The surface this nanobody covers is a stretch of beta strands and their adjoining loops on phosphopantetheinyl transferase from Bradyrhizobium cosmicum. All the structures and binding effects here are computed estimates, and none has been tested at the bench.

Target sequence: MDTGKLLFVIKEAFYKSYFPVTGTFLEFHDVSVTIDMHDQSFHAELVQLSKPSLAGYRVIQGRFGNSCGHMVAVVAMPVQQSTARR

Starting nanobody: QVQLQESGGGLVQAGGSLRLSCAASGSVSSRNRRTWYRQAPGKQREWVATMTSSGSTTYASSVEGRFTLSRDNAKNTVYLQMNSLKPEDTAVYYCNLFQDNTNYWGQGTQVTVSS

This is the structural model for those sequences.
């Protein structure tokens, strides 16, 4: 496993989710990633305090893996599961 | 498919301690991530701490050294030990379970720290 390549793929997935929401470009060091190789998961933290949070969150979780021979990462927006009244 | 039940919140004097629990039931994978968030009135939801499926922990700087995550895999339960509590720790604490690219949330437990 090439961890440098994986880190790049994860940060790119975060950037692609971040820009449409915030209108803000991120630099590589604006995001810190913690990877769990055991279950192919990660969380990404927006560490640059001058940059806005993503929909109220500064830490977002996701997963990575292979798809058709390519290393891919997916960021999961922390959607609250509700027992909302109806 | 996954249900989370938080407990252990309450009222405590500054400098005191509380232990929060988050029990998970249903289709819980052994490859899950467990996270605590908190939200004070008028503020955005703040990340507090995460435990990975391998058991590694990370903490927000505001709580590091005072809060400790632990887990009991047999009970699918994580604990947040909160020591040296401060009034600014007052919030509703939410547990989160992440598996299979899906986030699951508890309903929250209130922690109130009085001076």
């Amino acid at each position: 496993m090439d961890t440098g390549k994986l880190l790049f793929v994860i940060k790119e997935a975060f950037y692609k989710s971040y820009f449409p929401v915030t209108g803000t470009f991120l630099e590589f060091h604006d995001v810190s990633v913690t990877i769990d190789m055991h279950d192919q998961s990660f969380h990404a933290e927006l560490v640059q305090l001058s940059k806005p949070s993503l929909a109220g969150y500064r830490v977002i979780q996701g997963r990575f893996g292979n798809s058709c021979g390519h290393m891919v990462a997916v960021v999961a927006m922390p959607v609250q599961q509700s027992t909302a009244r109806r | 498919q996954v249900q989370l039940q938080e407990s252990g919140g309450g009222l405590v004097q500054a400098g005191g301690s509380l232990r929060l629990s988050c029990a998970a039931s249903g289709s819980v994978s052994s490859r899950n991530r467990r996270t605590w968030y908190r939200q004070a009135p008028g503020k955005q939801r703040e990340w507090v701490a995460t435990m990975t499926s391998s058991g590694s922990t990370t903490y927000a700087s505001s709580v590091e050294g005072r809060f400790t995550l632990s887990r009991d895999n047999a009970k699918n339960t994580v604990y947040l030990q909160m020591n040296s509590l401060k009034p600014e720790d007052t919030a509703v604490y939410y547990c989160n379970l992440f598996q299979d690219n899906t986030n699951y949330w508890g309903q929250g437990t209130q922690v109130t720290v009085s001076s």

Numbering runs sequentially along each chain, without an antibody scheme. Swapped residues are always the nanobody's, and the partners they touch are the target's. Each design is built on and compared with the best so far, the incumbent.

We begin with Thr58Gln and Asp100Trp. Thr58 in CDR2 rests against target His43, while Asp100 in CDR3 has no stable partner. The design ranks lower, and its placement on the target is uncertain. Either a longer side chain beside His43 or the bulky indole could be responsible.

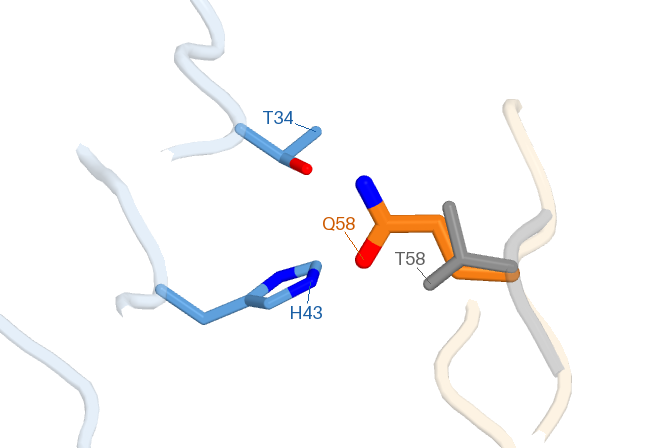
Thr58Gln, laid onto the incumbent's pose, near target Thr34 and His43, with the old side chain gray, the new orange and target residues blue. Only one of the repeated predictions is pictured each time, with dashes for its possible hydrogen bonds; a bond that most other predictions lack is treated as absent in the text.

Asn103Asp changes a CDR3 residue that hydrogen-bonds to target Gln61 and leans on Pro78. Predicted affinity falls sharply, and no reliable pose emerges. Aspartate keeps the shape but trades a hydrogen-bond donor for a negative charge, so the amide itself probably matters.

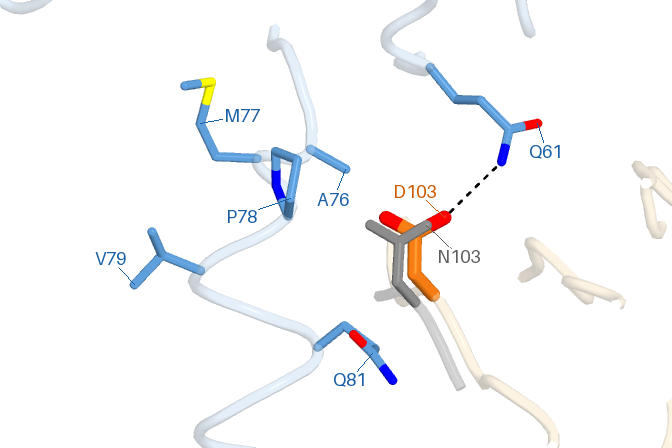
Asn103Asp with target Gln61, Ala76, Met77 and Pro78.

In CDR1, Arg33Ile replaces a side chain that hydrogen-bonds to target Ser41, His43 and Gln61 and lies against Phe42. This design underperforms badly in silico, with no dependable binding geometry. Isoleucine has neither the reach nor the polar tip to link those residues.

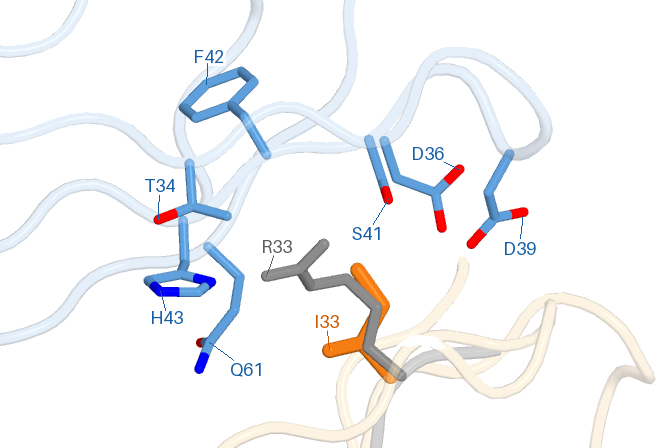
Arg33Ile with target Ser41, Phe42, His43 and Gln61.

Phe98Tyr adds a hydroxyl to the CDR3 ring lying over target Gln61, Gly62, Arg63 and Ala76. The ranking is essentially unchanged, and the incumbent stays. Tyrosine keeps the packing and bonds to the backbone of Gly62 and Arg63. Binder Asp100 also gains a salt bridge to target Arg63, and binder Trp105 a bond to the backbone of target Pro78. The contacts don't explain why these additions bring no benefit.

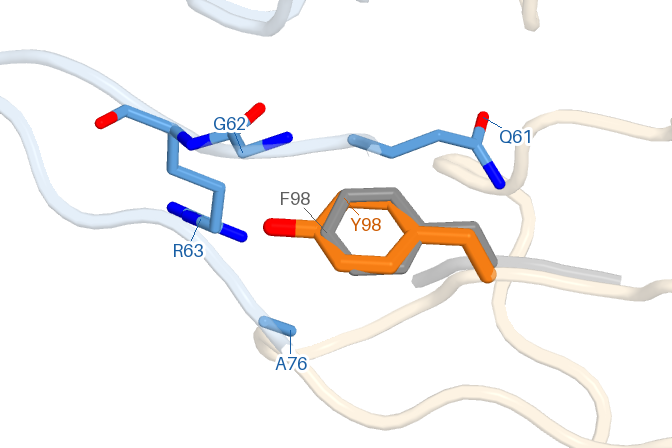
Phe98Tyr with target Gln61, Gly62, Arg63 and Ala76.

Phe98Ser takes the ring off that same patch. The swap is expected to hurt greatly, and the model cannot settle on a complex. Glycine and alanine leave room on the target's surface, which a serine is presumably too small to fill.

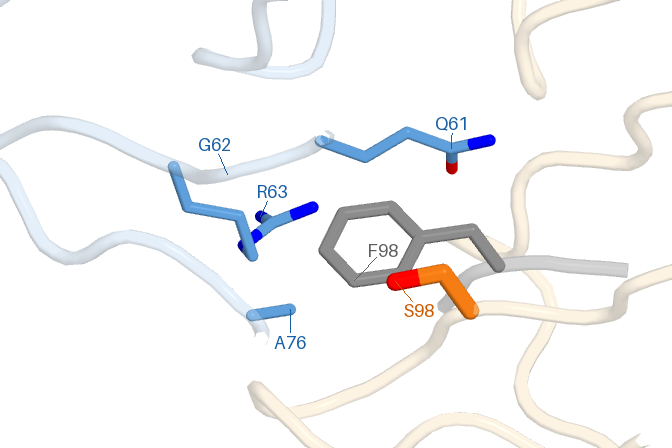
Phe98Ser with target Gln61, Gly62, Arg63 and Ala76.

Ser53Asp alters a CDR2 serine that nestles against target Asp39 and hydrogen-bonds to it. The design is predicted to bind much more weakly and has no trustworthy pose. A small donor has become a carboxylate facing another carboxylate, which likely costs the bond and adds repulsion.

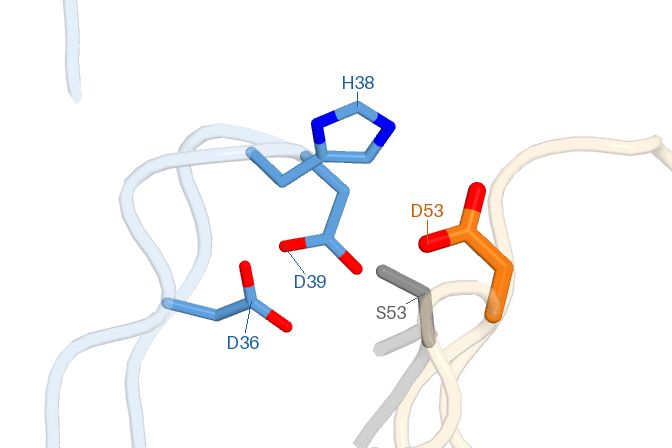
Ser53Asp with target Asp36, His38 and Asp39.

Next, Phe98Trp enlarges the ring over target Gly62 and Ala76, while Asn103Ser shortens the residue touching Gln61 and Pro78. Together they rank far lower, leaving the docking unresolved. The indole may be too large or the serine too short, and the pair cannot tell us which.

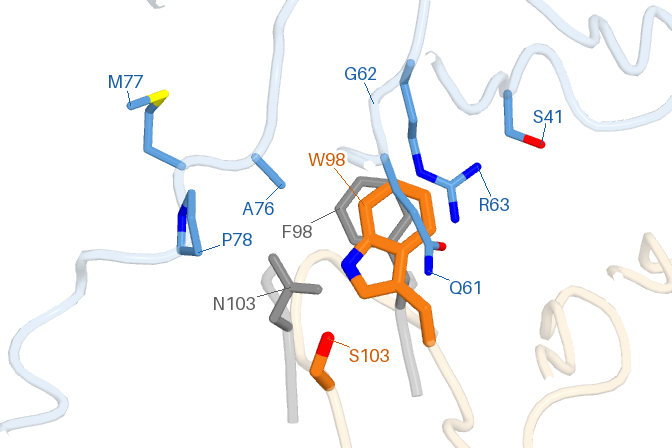
Phe98Trp and Asn103Ser with target Gln61, Gly62, Arg63, Ala76 and Pro78.

Ser53Arg puts a positive charge in place of the serine bonded to target Asp39, and Phe98His puts a smaller, polar ring on the Gly62 patch. Predicted affinity drops steeply, with no credible pose. Arginine might have paired with Asp39, so space may matter there as well as charge, but the histidine could account for the loss on its own.

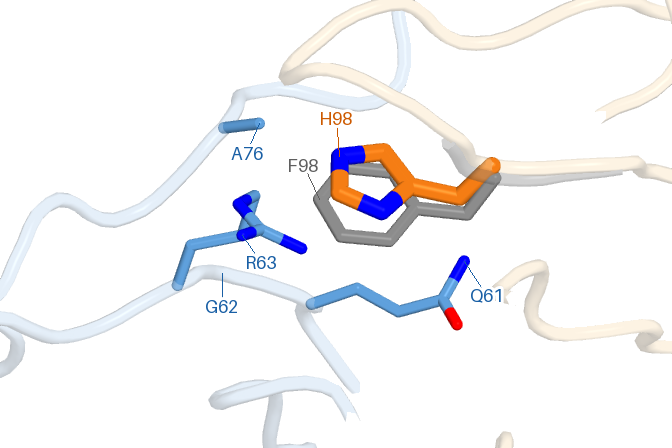
Phe98His, laid onto the incumbent's pose, with target Gln61, Gly62, Arg63 and Ala76.

Ser53Glu again changes the partner of target Asp39, this time alongside Tyr104Phe at a CDR3 position with no lasting contact. The design heavily underperforms in silico and cannot be placed reliably. Glutamate next to an acid is the likelier cause, though the swaps are not separated here.

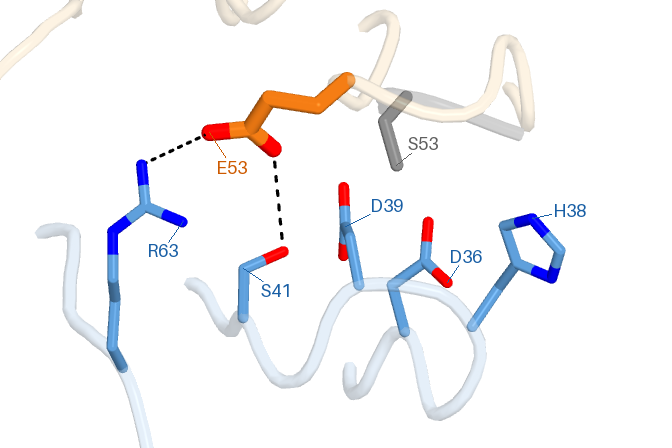
Ser53Glu with target Asp36, His38 and Asp39.

Asn103Thr offers target Gln61 and Pro78 a branched alcohol in place of the amide. It ranks far below the incumbent, and its pose is indeterminate. Threonine is neutral, so charge alone cannot explain this position's sensitivity. Asparagine's length and donor group probably both count.

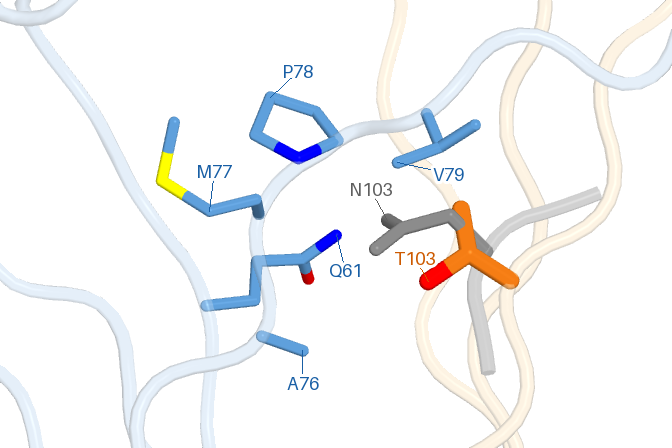
Asn103Thr, laid onto the incumbent's pose, with target Gln61, Ala76, Met77 and Pro78.

Thr35Gln lengthens a CDR1 residue that only grazes target Gln61, and Ser56Asn changes a CDR2 residue with no regular partner. This design outperforms the incumbent in silico, and both swaps carry forward. Gln35 now packs against target Gln61, and Asn56 hydrogen-bonds to target Asp36. Nearby, binder Arg31 bonds to target Gln40, binder Trp47 meets target His43, and the binder's Ser53 backbone bonds to target Asp39, while binder Asn96 and Asn103 give up their bonds to Gln61. The longer amides seem to close gaps, though neither can be credited alone.

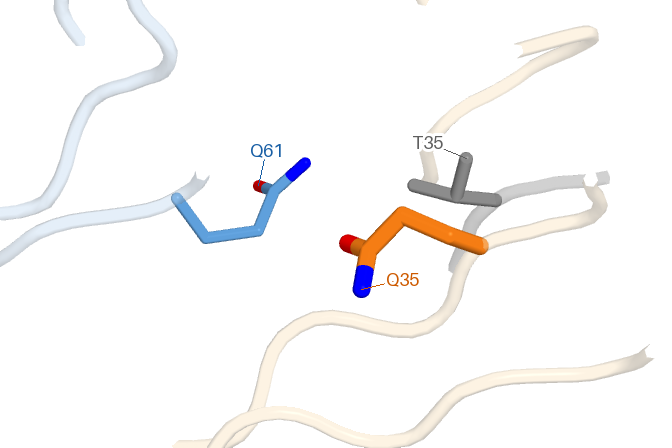
Thr35Gln with target Gln61.

Arg33Gln shortens the residue linking target Ser41, His43 and Gln61, and Gln35Thr undoes the new packing on Gln61. The combination is predicted to bind far more weakly, with no well-defined complex. Since the starting design docks with Thr35, suspicion falls mainly on losing the arginine.

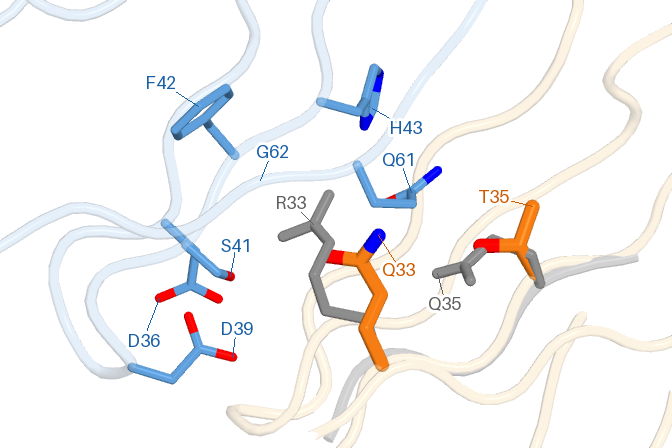
Arg33Gln and Gln35Thr, laid onto the incumbent's pose, with target Ser41, Phe42, His43 and Gln61.

Ser54Phe and Asn56Glu replace CDR2 residues that both hydrogen-bond to target Asp36, with Ser54 also touching His38. They are expected to hurt severely, and the nanobody's position becomes uncertain. Neither new side chain can donate to the aspartate. The ring may also crowd the loop, and the glutamate may be repelled.

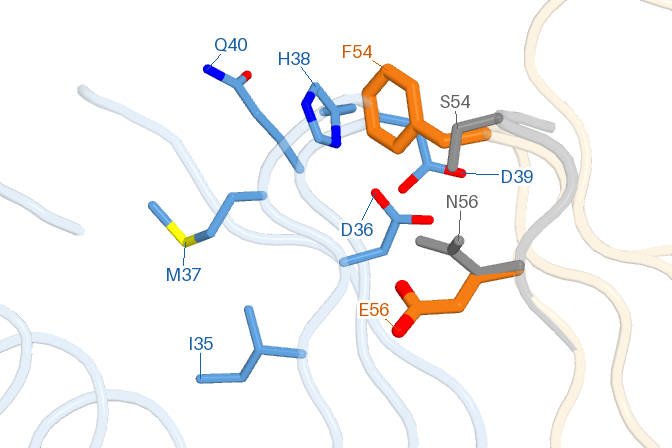
Ser54Phe and Asn56Glu, laid onto the incumbent's pose, with target Asp36, His38 and Asp39.

Phe98Tyr returns, now alongside Gln35 and Asn56, with the old ring still covering target Gln61, Gly62, Arg63 and Ala76. Predicted affinity rises sharply, making this the new incumbent. Tyr98 packs on Gln61, Gly62 and Ala76 and hydrogen-bonds to the backbone of Arg63. Binder Arg33 and Asn101 gain bonds to the backbone of target Phe42 and Val75, respectively, and binder Tyr37 bonds to target Gln61. Binder Arg31 leaves target Asp39, but also escapes the like charge of target Arg63. As this swap was neutral earlier, its benefit apparently depends on Gln35, Asn56 or both, perhaps through a small shift in seating.

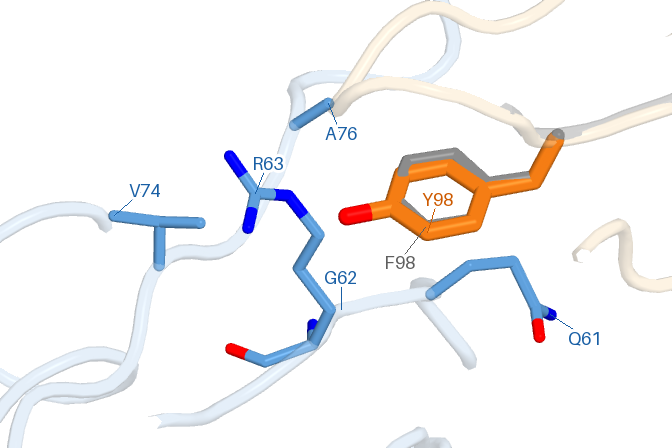
Phe98Tyr with target Gln61, Gly62, Arg63, Val74 and Ala76.

Ser53Glu is now made alone, where the serine holds target Asp39 through both side chain and backbone. The design ranks much lower and yields no convincing pose. Glutamate is thus enough to do the damage. Every replacement tried here is larger and charged, which suggests a snug site suited to a small neutral donor.

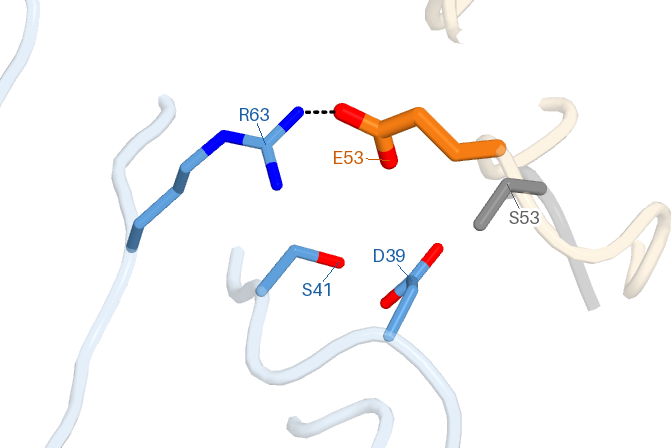
Ser53Glu with target Asp39, Ser41 and Arg63.

Tyr98Phe removes the hydroxyl from the residue bonded to target Arg63's backbone, and Thr102Arg replaces a CDR3 residue that just brushes Ala76 and Gln81. The pair underperforms in silico. Phe98 still packs on its patch, but Arg102 finds no stable partner. Binder Arg33 loses its backbone bond to target Phe42, binder Asn101 lets go of target Val74 and Val75, and binder Arg31 is back near target Arg63. This reverses much of what came with tyrosine and points to the hydroxyl, though Arg102 may contribute.

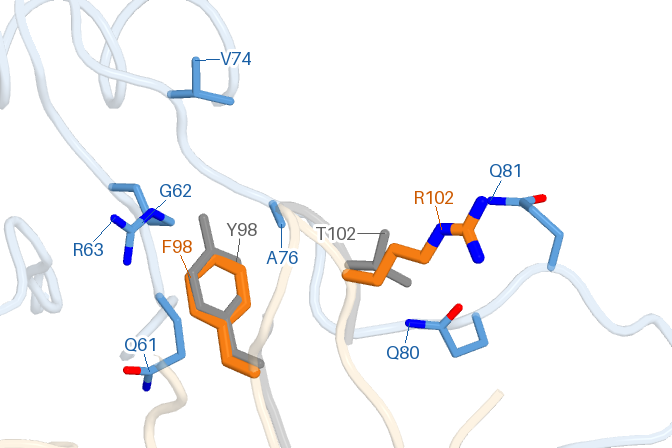
Tyr98Phe and Thr102Arg with target Gln61, Gly62, Arg63, Ala76 and Gln81.

Asn32Asp changes a CDR1 residue in marginal contact with target Asp39. It comes with Asn103Ala, whose asparagine now bonds to the backbone of target Ala76 and Met77 and rests on Pro78. Predicted affinity falls a long way, and no pose is dependable. Alanine's side chain cannot make such bonds, and the added acid near Asp39 may compound the loss.

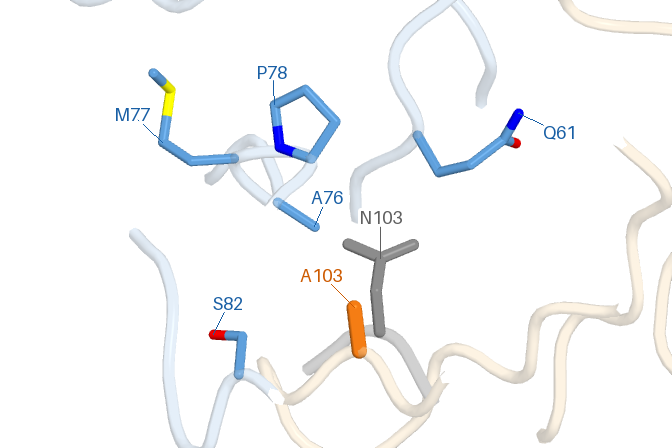
Asn103Ala with target Gln61, Ala76, Met77 and Pro78.

Arg33Asn puts a short amide where arginine spans target Ser41, Phe42, His43 and Gln61. The design is predicted to bind much more weakly, without a settled pose. With isoleucine and glutamine, it suggests that neither hydrophobic packing nor polarity alone replaces arginine's long, charged reach.

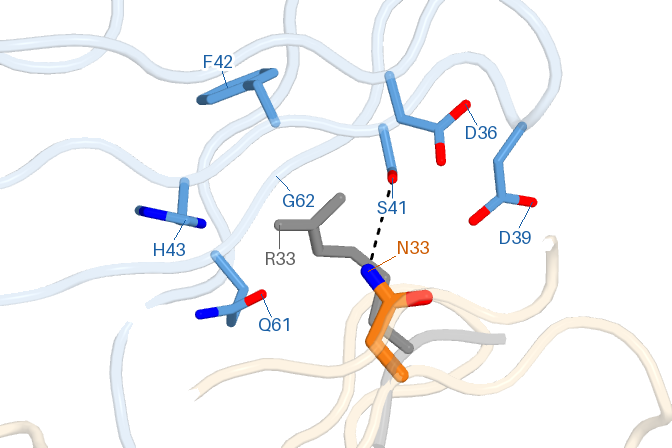
Arg33Asn with target Ser41, Phe42, His43 and Gln61.

The best design overall carries Thr35Gln, Ser56Asn and Phe98Tyr. It ranks far above the start, and its interface is modeled with confidence.

Final nanobody: QVQLQESGGGLVQAGGSLRLSCAASGSVSSRNRRQWYRQAPGKQREWVATMTSSGNTTYASSVEGRFTLSRDNAKNTVYLQMNSLKPEDTAVYYCNLYQDNTNYWGQGTQVTVSS

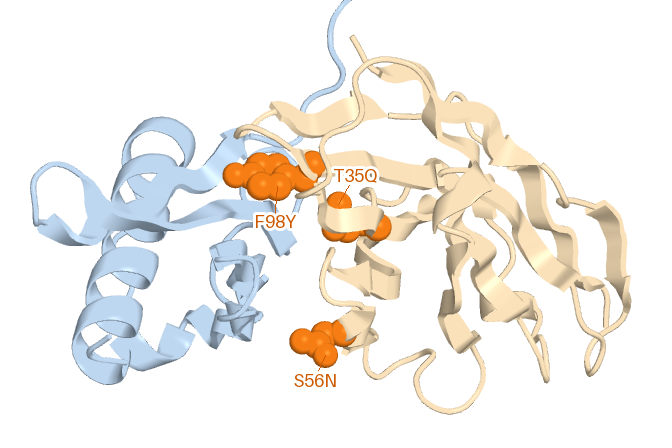
The final complex, with the target pale blue, the nanobody pale orange and the changed side chains as orange spheres.

For this target, the predictions favor arginine at binder position 33, spanning target Ser41, His43 and Gln61, and asparagine at 103, beside the backbone of target Ala76 and Met77. Position 98 wants a six-membered aromatic ring over target Gly62 and Ala76, preferably tyrosine when binder Gln35 and Asn56 are present. The target's acidic Asp36 and Asp39 suit compact neutral donors, supplied by binder Thr52, Ser53, Ser54 and Asn56. Framework residues Tyr37, Arg45, Trp47 and Trp105 cover target Tyr57, Val59 and Pro78, although no swap probes their importance. The predictions argue against acids or bulk facing the target's aspartates, against stripping the ring from binder position 98, and against replacing binder Arg33 or Asn103, even with a close chemical relative.